Nanobody variants against ribonuclease VapC

The target, ribonuclease VapC from the Terrabacteria group: MIVDASALVCIIKGEPERAAILEVLLSAERADTGAPTLVETRLALRSLGLLGQASLNRLLDALQIGVVPFGAEHAERADEAHQLYGRGSGHPAGLNYGDCMAYAVASVEGRRLLFKGNDFIHIDIESAL

The starting nanobody, numbered sequentially along the chain: EVQLVESGGGLVQPGGSLTLSCAASGFTFSDNVMAWYRQAPGKKRELVAAIGTGGSAKYMDSVKGRFTISRDNAKNSVYLQMNSLRAEDTAVYYCARDNEKDLFEFSWGQGTLVTVSS

Predicted complex (target, then binder):
Amino acid sequence: MIVDASALVCIIKGEPERAAILEVLLSAERADTGAPTLVETRLALRSLGLLGQASLNRLLDALQIGVVPFGAEHAERADEAHQLYGRGSGHPAGLNYGDCMAYAVASVEGRRLLFKGNDFIHIDIESAL
Amino acid sequence: EVQLVESGGGLVQPGGSLTLSCAASGFTFSDNVMAWYRQAPGKKRELVAAIGTGGSAKYMDSVKGRFTISRDNAKNSVYLQMNSLRAEDTAVYYCARDNEKDLFEFSWGQGTLVTVSS
């Protein structure tokens, strides 16, 4: 499965969905996150300072979450995703920049996406929840 | 106060088996992800296995199929069944619990030594 920033942030900040997301990650044979998603997650955790960064590193290590390199095919798919599902497209999903990166990695790699919230429920990506 | 007390370590021959136990107190055990870590001499502490509140378990690749983590919420205990032990499994094994603010940030017990030697 591919892990979105919303799931990682949920775990680190202790949001209500934490336990359910952890159960999915613990049961998964392989979990990875896209390189742009890792950056997005670090930025979202900036307000927690060094403790937030350390917690993210421990989470990635403890659950053996790898990083998928982001290449030209991912970039093309992300652009297509923004045209179809992005803000200003008219589509109810209204994907932002980071959502398009996570979508592209999951789509190109042919893997389910683990996320929190409703951003991806209206589009052609399979949820891991 | 949080306490994690490991036991069950010892000397065993390659191919042998051991069961590690961890008795936990000072927190709501059933609400916590539990884990086993190990540290070999001169190496960093590494995750061996983790078990969620719903019983889902994850293992490092080198122990899959040989080790089994389990929990008993009624006894506030977590276990590590280690089979087909190898020399590279020699380490001090530590029980750990998650912290809601920092995943796997821990009170560490003293650990229990496992030595696999012929």
């Amino acid at each position: 499965m591919i892990v979105d920033a919303s799931a990682l942030v949920c775990i680190i900040k202790g949001e209500p969905e934490r336990a359910a997301i952890l159960e999915v990650l613990l049961s998964a044979e392989r979990a990875d996150t896209g390189a742009p998603t890792l950056v997005e997650t670090r930025l979202a955790l900036r307000s927690l300072g060094l403790l937030g960064q350390a917690s993210l590193n421990r989470l990635l290590d403890a659950l053996q979450i790898g990083v998928v390199p982001f290449g030209a095919e991912h970039a093309e798919r992300a652009d297509e995703a923004h045209q179809l599902y992005g803000r200003g497209s008219g589509h109810p999903a209204g994907l932002n920049y980071g959502d398009c990166m996570a979508y592209a990695v999951a789509s190109v790699e042919g893997r389910r996406l683990l996320f929190k919230g409703n951003d991806f429920i209206h589009i052609d990506i399979e949820s891991a929840l | 106060e949080v306490q994690l007390v490991e036991s069950g370590g010892g000397l065993v021959q390659p191919g042998g088996s051991l069961t590690l136990s961890c008795a936990a107190s000072g927190f709501t055990f059933s609400d916590n992800v539990m884990a086993w870590y190990r540290q070999a001499p001169g190496k960093k502490r590494e995750l061996v296995a983790a078990i969620g509140t719903g019983g889902s378990a994850k293992y490092m690749d080198s122990v899959k199929g040989r080790f089994t983590i389990s929990r008993d919420n009624a006894k506030n205990s977590v276990y590590l069944q280690m089979n087909s032990l190898r020399a590279e499994d020699t380490a001090v094994y530590y029980c750990a619990r998650d912290n809601e603010k920092d995943l796997f940030e821990f009170s560490w017990g003293q650990g229990t030594l496992v030595t696999v030697s012929s």

All structures and binding effects described here are computed, not measured.

1. What does F104V, in the binder's CDR3, do to the starting design? Prediction: It is expected to destabilize the complex. F104 rests against target A62, whereas the valine variant cannot be placed reliably, perhaps because its short side chain fills too little of the ring's space. The start remains the running best.

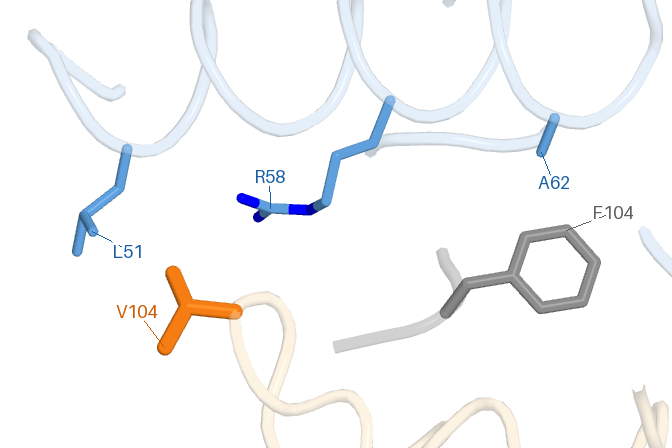
F104V near target L51, R58 and A62, with the old side chain gray, the new one orange and target residues blue. These views use one predicted model apiece and draw its polar contacts as dashes; the text counts only contacts that most of the models share.

2. How does D98G, also in CDR3, fare? Prediction: The candidate is predicted to bind more weakly and is set aside. D98 forms a salt bridge with target R18. Glycine cannot supply that charge and may also loosen the loop, either of which could explain why no dependable binding mode emerges.

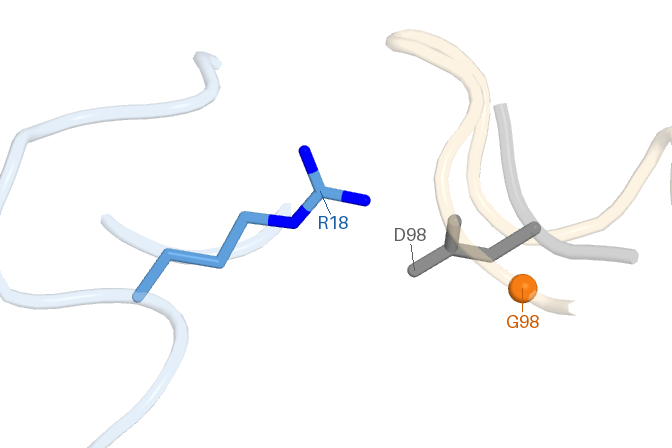
D98G beside target R18.

3. What follows from V33Y in CDR1? Prediction: The modelled complex is less stable, so valine stays. V33 only grazes target L22. Tyrosine may be too bulky for this spot, though its placement is too uncertain to show a clash.

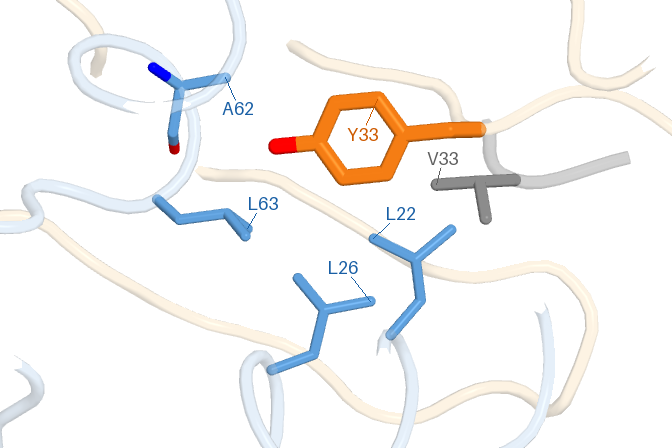
V33Y with target L22, L26, A62 and L63.

4. What if CDR3 carries F104K? Prediction: Weaker binding is expected, and the running best is unchanged. The ring lying against target A62 gives way to a flexible, charged chain, and the binder finds no clear position. A nonpolar contact probably offers little in return for taking lysine out of water.

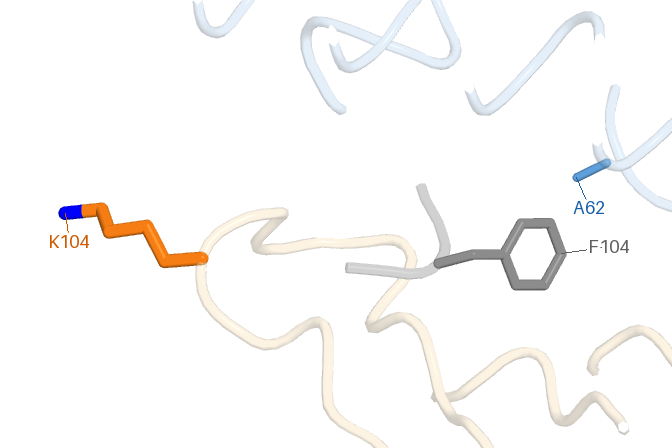
F104K beside target A62.

5. How does V33Y/S56N, spanning CDR1 and CDR2, compare? Prediction: The pair is computed to destabilize the complex and is dropped. S56 hydrogen-bonds to target E23 through both backbone and side chain, and sits against target L26 and S27. Asparagine might disturb that close fit, but the new contacts are uncertain, and V33Y is already unfavorable alone.

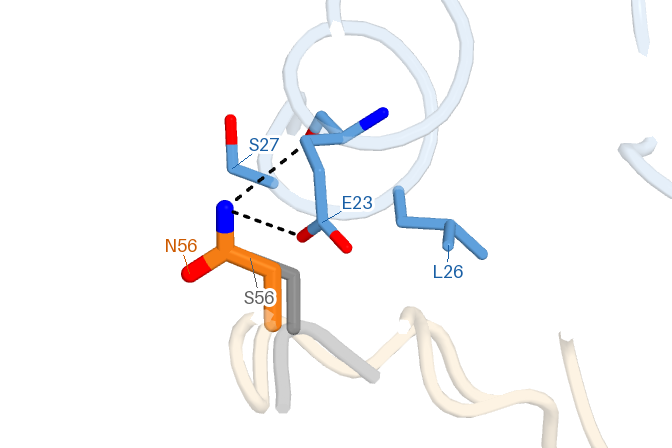
S56N with target E23, L26 and S27.

6. What comes of G52F/E100D, in CDR2 and CDR3? Prediction: This candidate is modelled to bind more weakly than the start. Binder G52 lies at the edge of contact with target E23 and L26, as E100 does with target I12, G14 and R18. A ring could crowd CDR2 and aspartate shortens the acid's reach, but no trustworthy structure results and the two effects cannot be separated.

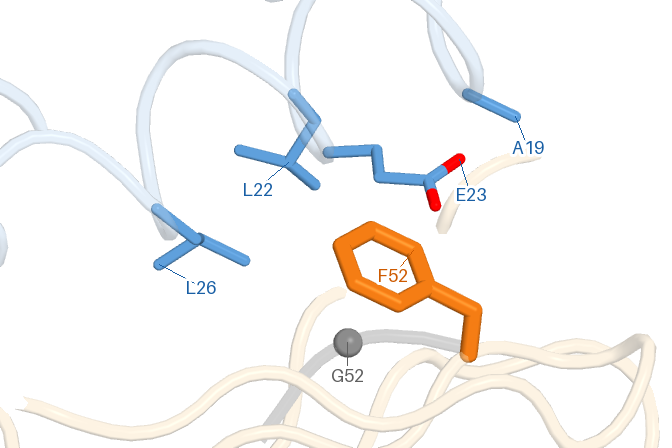
G52F with target A19, L22, E23 and L26.

7. What is the effect of G55H/A57L in CDR2? Prediction: The pair is expected to stabilize the complex and gives the new running best. Both positions stay peripheral: H55 brushes target E23 as glycine did, and L57 brushes target S27 as well as L26. Elsewhere, binder V33 now meets target L26, S56 hydrogen-bonds to the backbone of target E23, and L103 pairs backbones with target I12, while K58 loses its bond to the backbone of target A28. The benefit may therefore be indirect, and neither mutation can be credited alone.

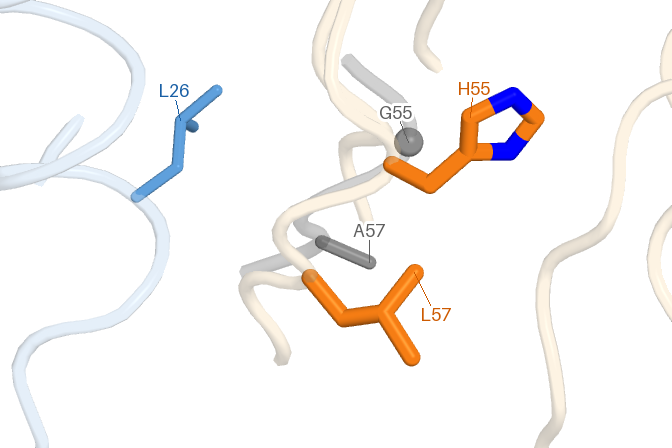
G55H/A57L near target L26.

8. On this background, what does F104Y do in CDR3? Prediction: Binding is computed to be far weaker, so phenylalanine stays. In the running best, F104 nestles among target I11, R58, L59 and A62, with its backbone hydrogen-bonded to target S55 and R58. Tyrosine adds only a hydroxyl, yet no convincing arrangement survives, suggesting that this largely nonpolar site lacks room or a partner for it.

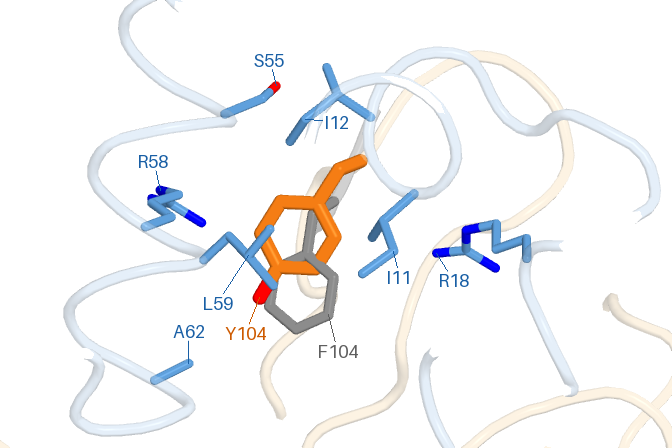
F104Y among target I11, S55, R58, L59 and A62.

9. How does K58Q/K101T, in CDR2 and CDR3, turn out? Prediction: It is predicted to destabilize the complex greatly and is discarded. Binder K58 lies along target L26 and L63, while K101 has no lasting contact. Losing lysine's long hydrocarbon stretch beside the leucines may matter, but the variant's geometry is unresolved and neither mutation is tested alone.

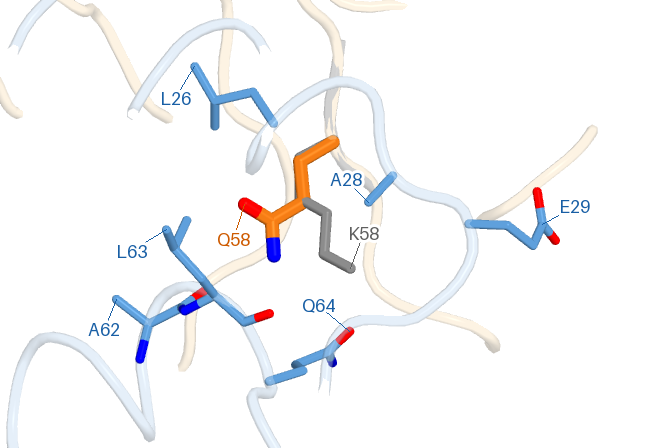
K58Q with target L26, A62, L63 and Q64.

10. What about K58F by itself in CDR2? Prediction: The candidate is expected to bind much more weakly and is not kept. A ring might seem suited to target L26 and L63, which the lysine touches, but this variant cannot be positioned with any certainty. The contacts do not explain the loss.

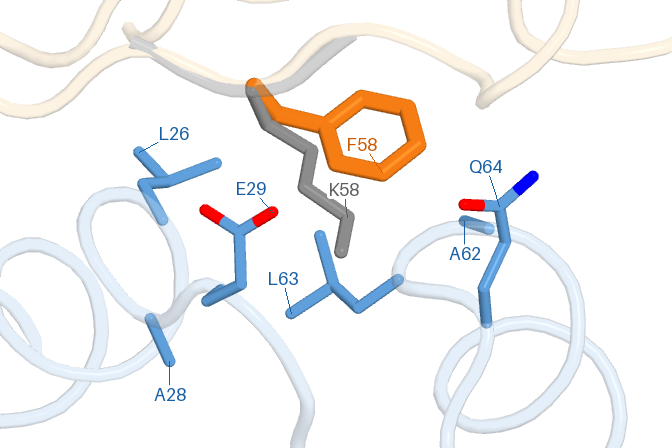
K58F with target L26, A62, L63 and Q64.

11. What happens with F104E in CDR3? Prediction: The modelled complex is strongly destabilized, and the running best stands. Glutamate would bring a charge to the ring's place beside target I11, L59 and A62, and no reliable fit appears despite the nearby target arginines. Together with valine, lysine and tyrosine, this suggests a preference here for a large, wholly nonpolar side chain.

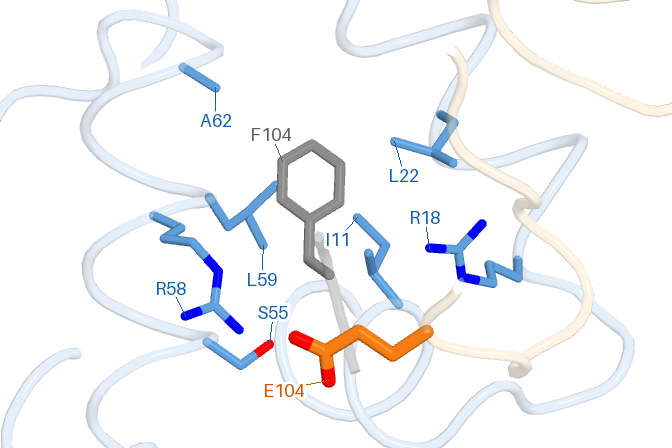
F104E among target I11, R18, R58, L59 and A62.

12. How does the charge-preserving K58R fare in CDR2? Prediction: Weaker binding is computed, so lysine stays. The binder's arginine keeps the contact with target L26 but trades packing against target L63 for a hydrogen bond to its backbone. That bond apparently does not repay the lost nonpolar contact.

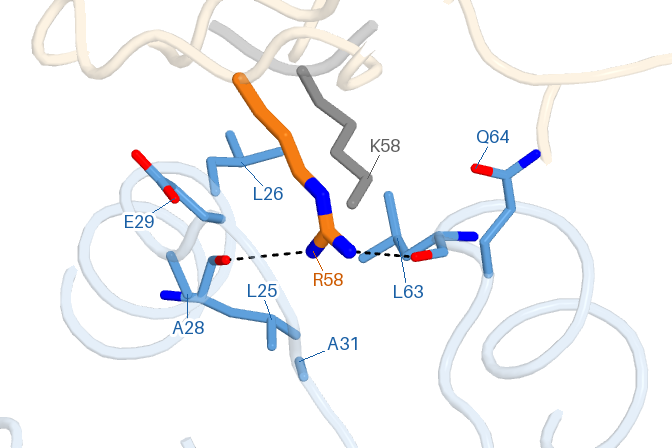
K58R with target L26, E29, L63 and Q64.

13. What does N99I do in CDR3? Prediction: The candidate is predicted to bind more tightly and becomes the running best. N99 has no consistent partner, whereas isoleucine presses against target L59 and L63, plausibly shielding these helical leucines from water. The binder also shifts. Its H55 backbone bonds to target E23, and E100 gains packing with target I12 and a salt bridge to target R18. L103 gives up its backbone bond to target I12 and its contacts with target L51 and S55.

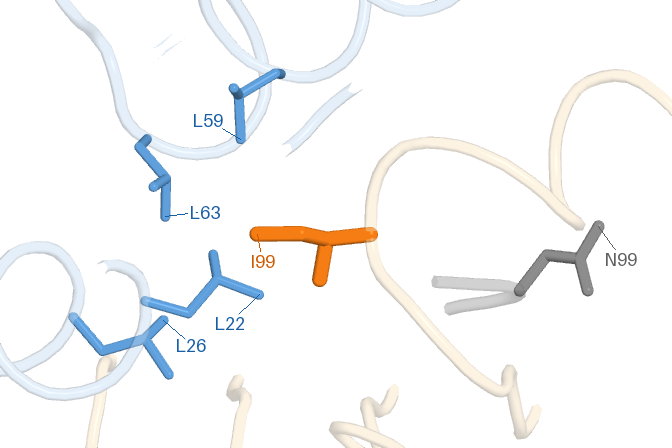
N99I with target L22, L26, L59 and L63.

14. What results from G52F/I99V/L103S, across CDR2 and CDR3? Prediction: A large loss of stability is expected, and none of the three is kept. Valine shortens the side chain touching target L59 and L63, serine replaces a leucine lying against target R58, and phenylalanine adds bulk where glycine skims target E23 and L26. Any of these could contribute, and there is no dependable structure to tell them apart.

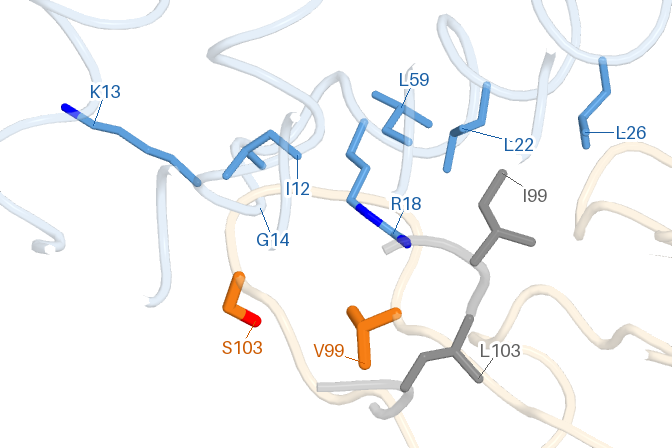
I99V/L103S with target I12, R18, L22, L26 and L59.

15. How does T53A in CDR2 compare? Prediction: It is modelled to bind far more weakly, so threonine stays. Both residues make the same backbone hydrogen bond to target E23, which leaves the result unexplained by contacts. Threonine's branched, hydroxyl-bearing side chain may help shape the loop.

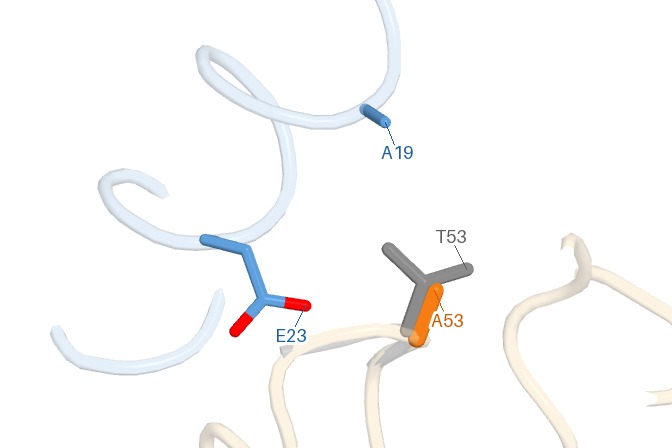
T53A beside target A19 and E23.

16. What does L57A/K58F/D102F do, across CDR2 and CDR3? Prediction: It is computed to stabilize the complex and becomes the running best. Position 57, alanine again, still only grazes target L26 and S27. Where K58 touches just target L63, F58 spreads over L26, A62, L63 and Q64. D102 has no persistent contact by this stage, but F102 settles against target I12, L48, L51 and G52 and pairs backbones with I12. Binder D61 gains hydrogen bonds to target Q64, and E100 gains one to target S55, while V33, I99 and E100 lose packing with target L26, L59 and I12, respectively. Covering two largely nonpolar patches probably helps, but no single mutation can claim the gain. Since K58F alone is strongly unfavorable on an earlier background, its effect seems to depend on the accompanying mutations or the shift that follows N99I.

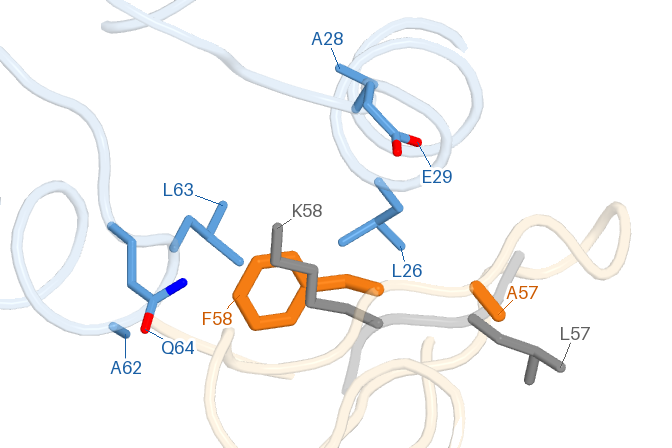
L57A/K58F with target L26, A62, L63 and Q64.

The best design overall carries G55H/K58F/N99I/D102F and is predicted to bind far more tightly than the start: EVQLVESGGGLVQPGGSLTLSCAASGFTFSDNVMAWYRQAPGKKRELVAAIGTGHSAFYMDSVKGRFTISRDNAKNSVYLQMNSLRAEDTAVYYCARDIEKFLFEFSWGQGTLVTVSS

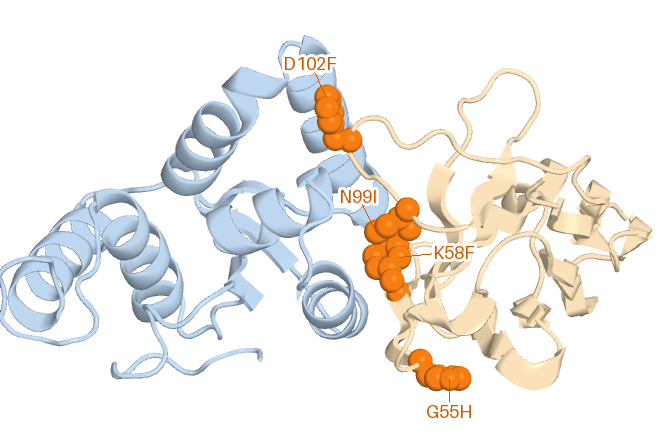
The final complex, with the target pale blue, the binder pale orange and side chains that differ from the start as orange spheres.

What does this target want from a binder? The predictions favor nonpolar packing flanked by polar anchors. In the confidently modelled final complex, binder I99 meets target L22 and L63, F58 covers the patch around target L26 and L63, and F102 covers target I12, L48 and L51. The two rings are favored only as part of a combination that includes A57 and I99.

On the polar side, binder residues 53 to 56 hold target E23 through backbone hydrogen bonds and the S56 hydroxyl, with threonine preferred to alanine at 53. The binder's acidic D98 and E100 pair with target R18 and R58. From the framework, K44 forms a salt bridge with target D61, L47 touches target A62, and the binder's own D61 bonds to target Q64.

The predictions disfavor removing the acid at binder position 98, tyrosine at 33, arginine or an unaccompanied phenylalanine at 58, and both combinations containing G52F. They also favor keeping F104 over smaller, more polar or charged replacements, although that evidence comes from earlier designs and F104 is not among the final complex's main contacts.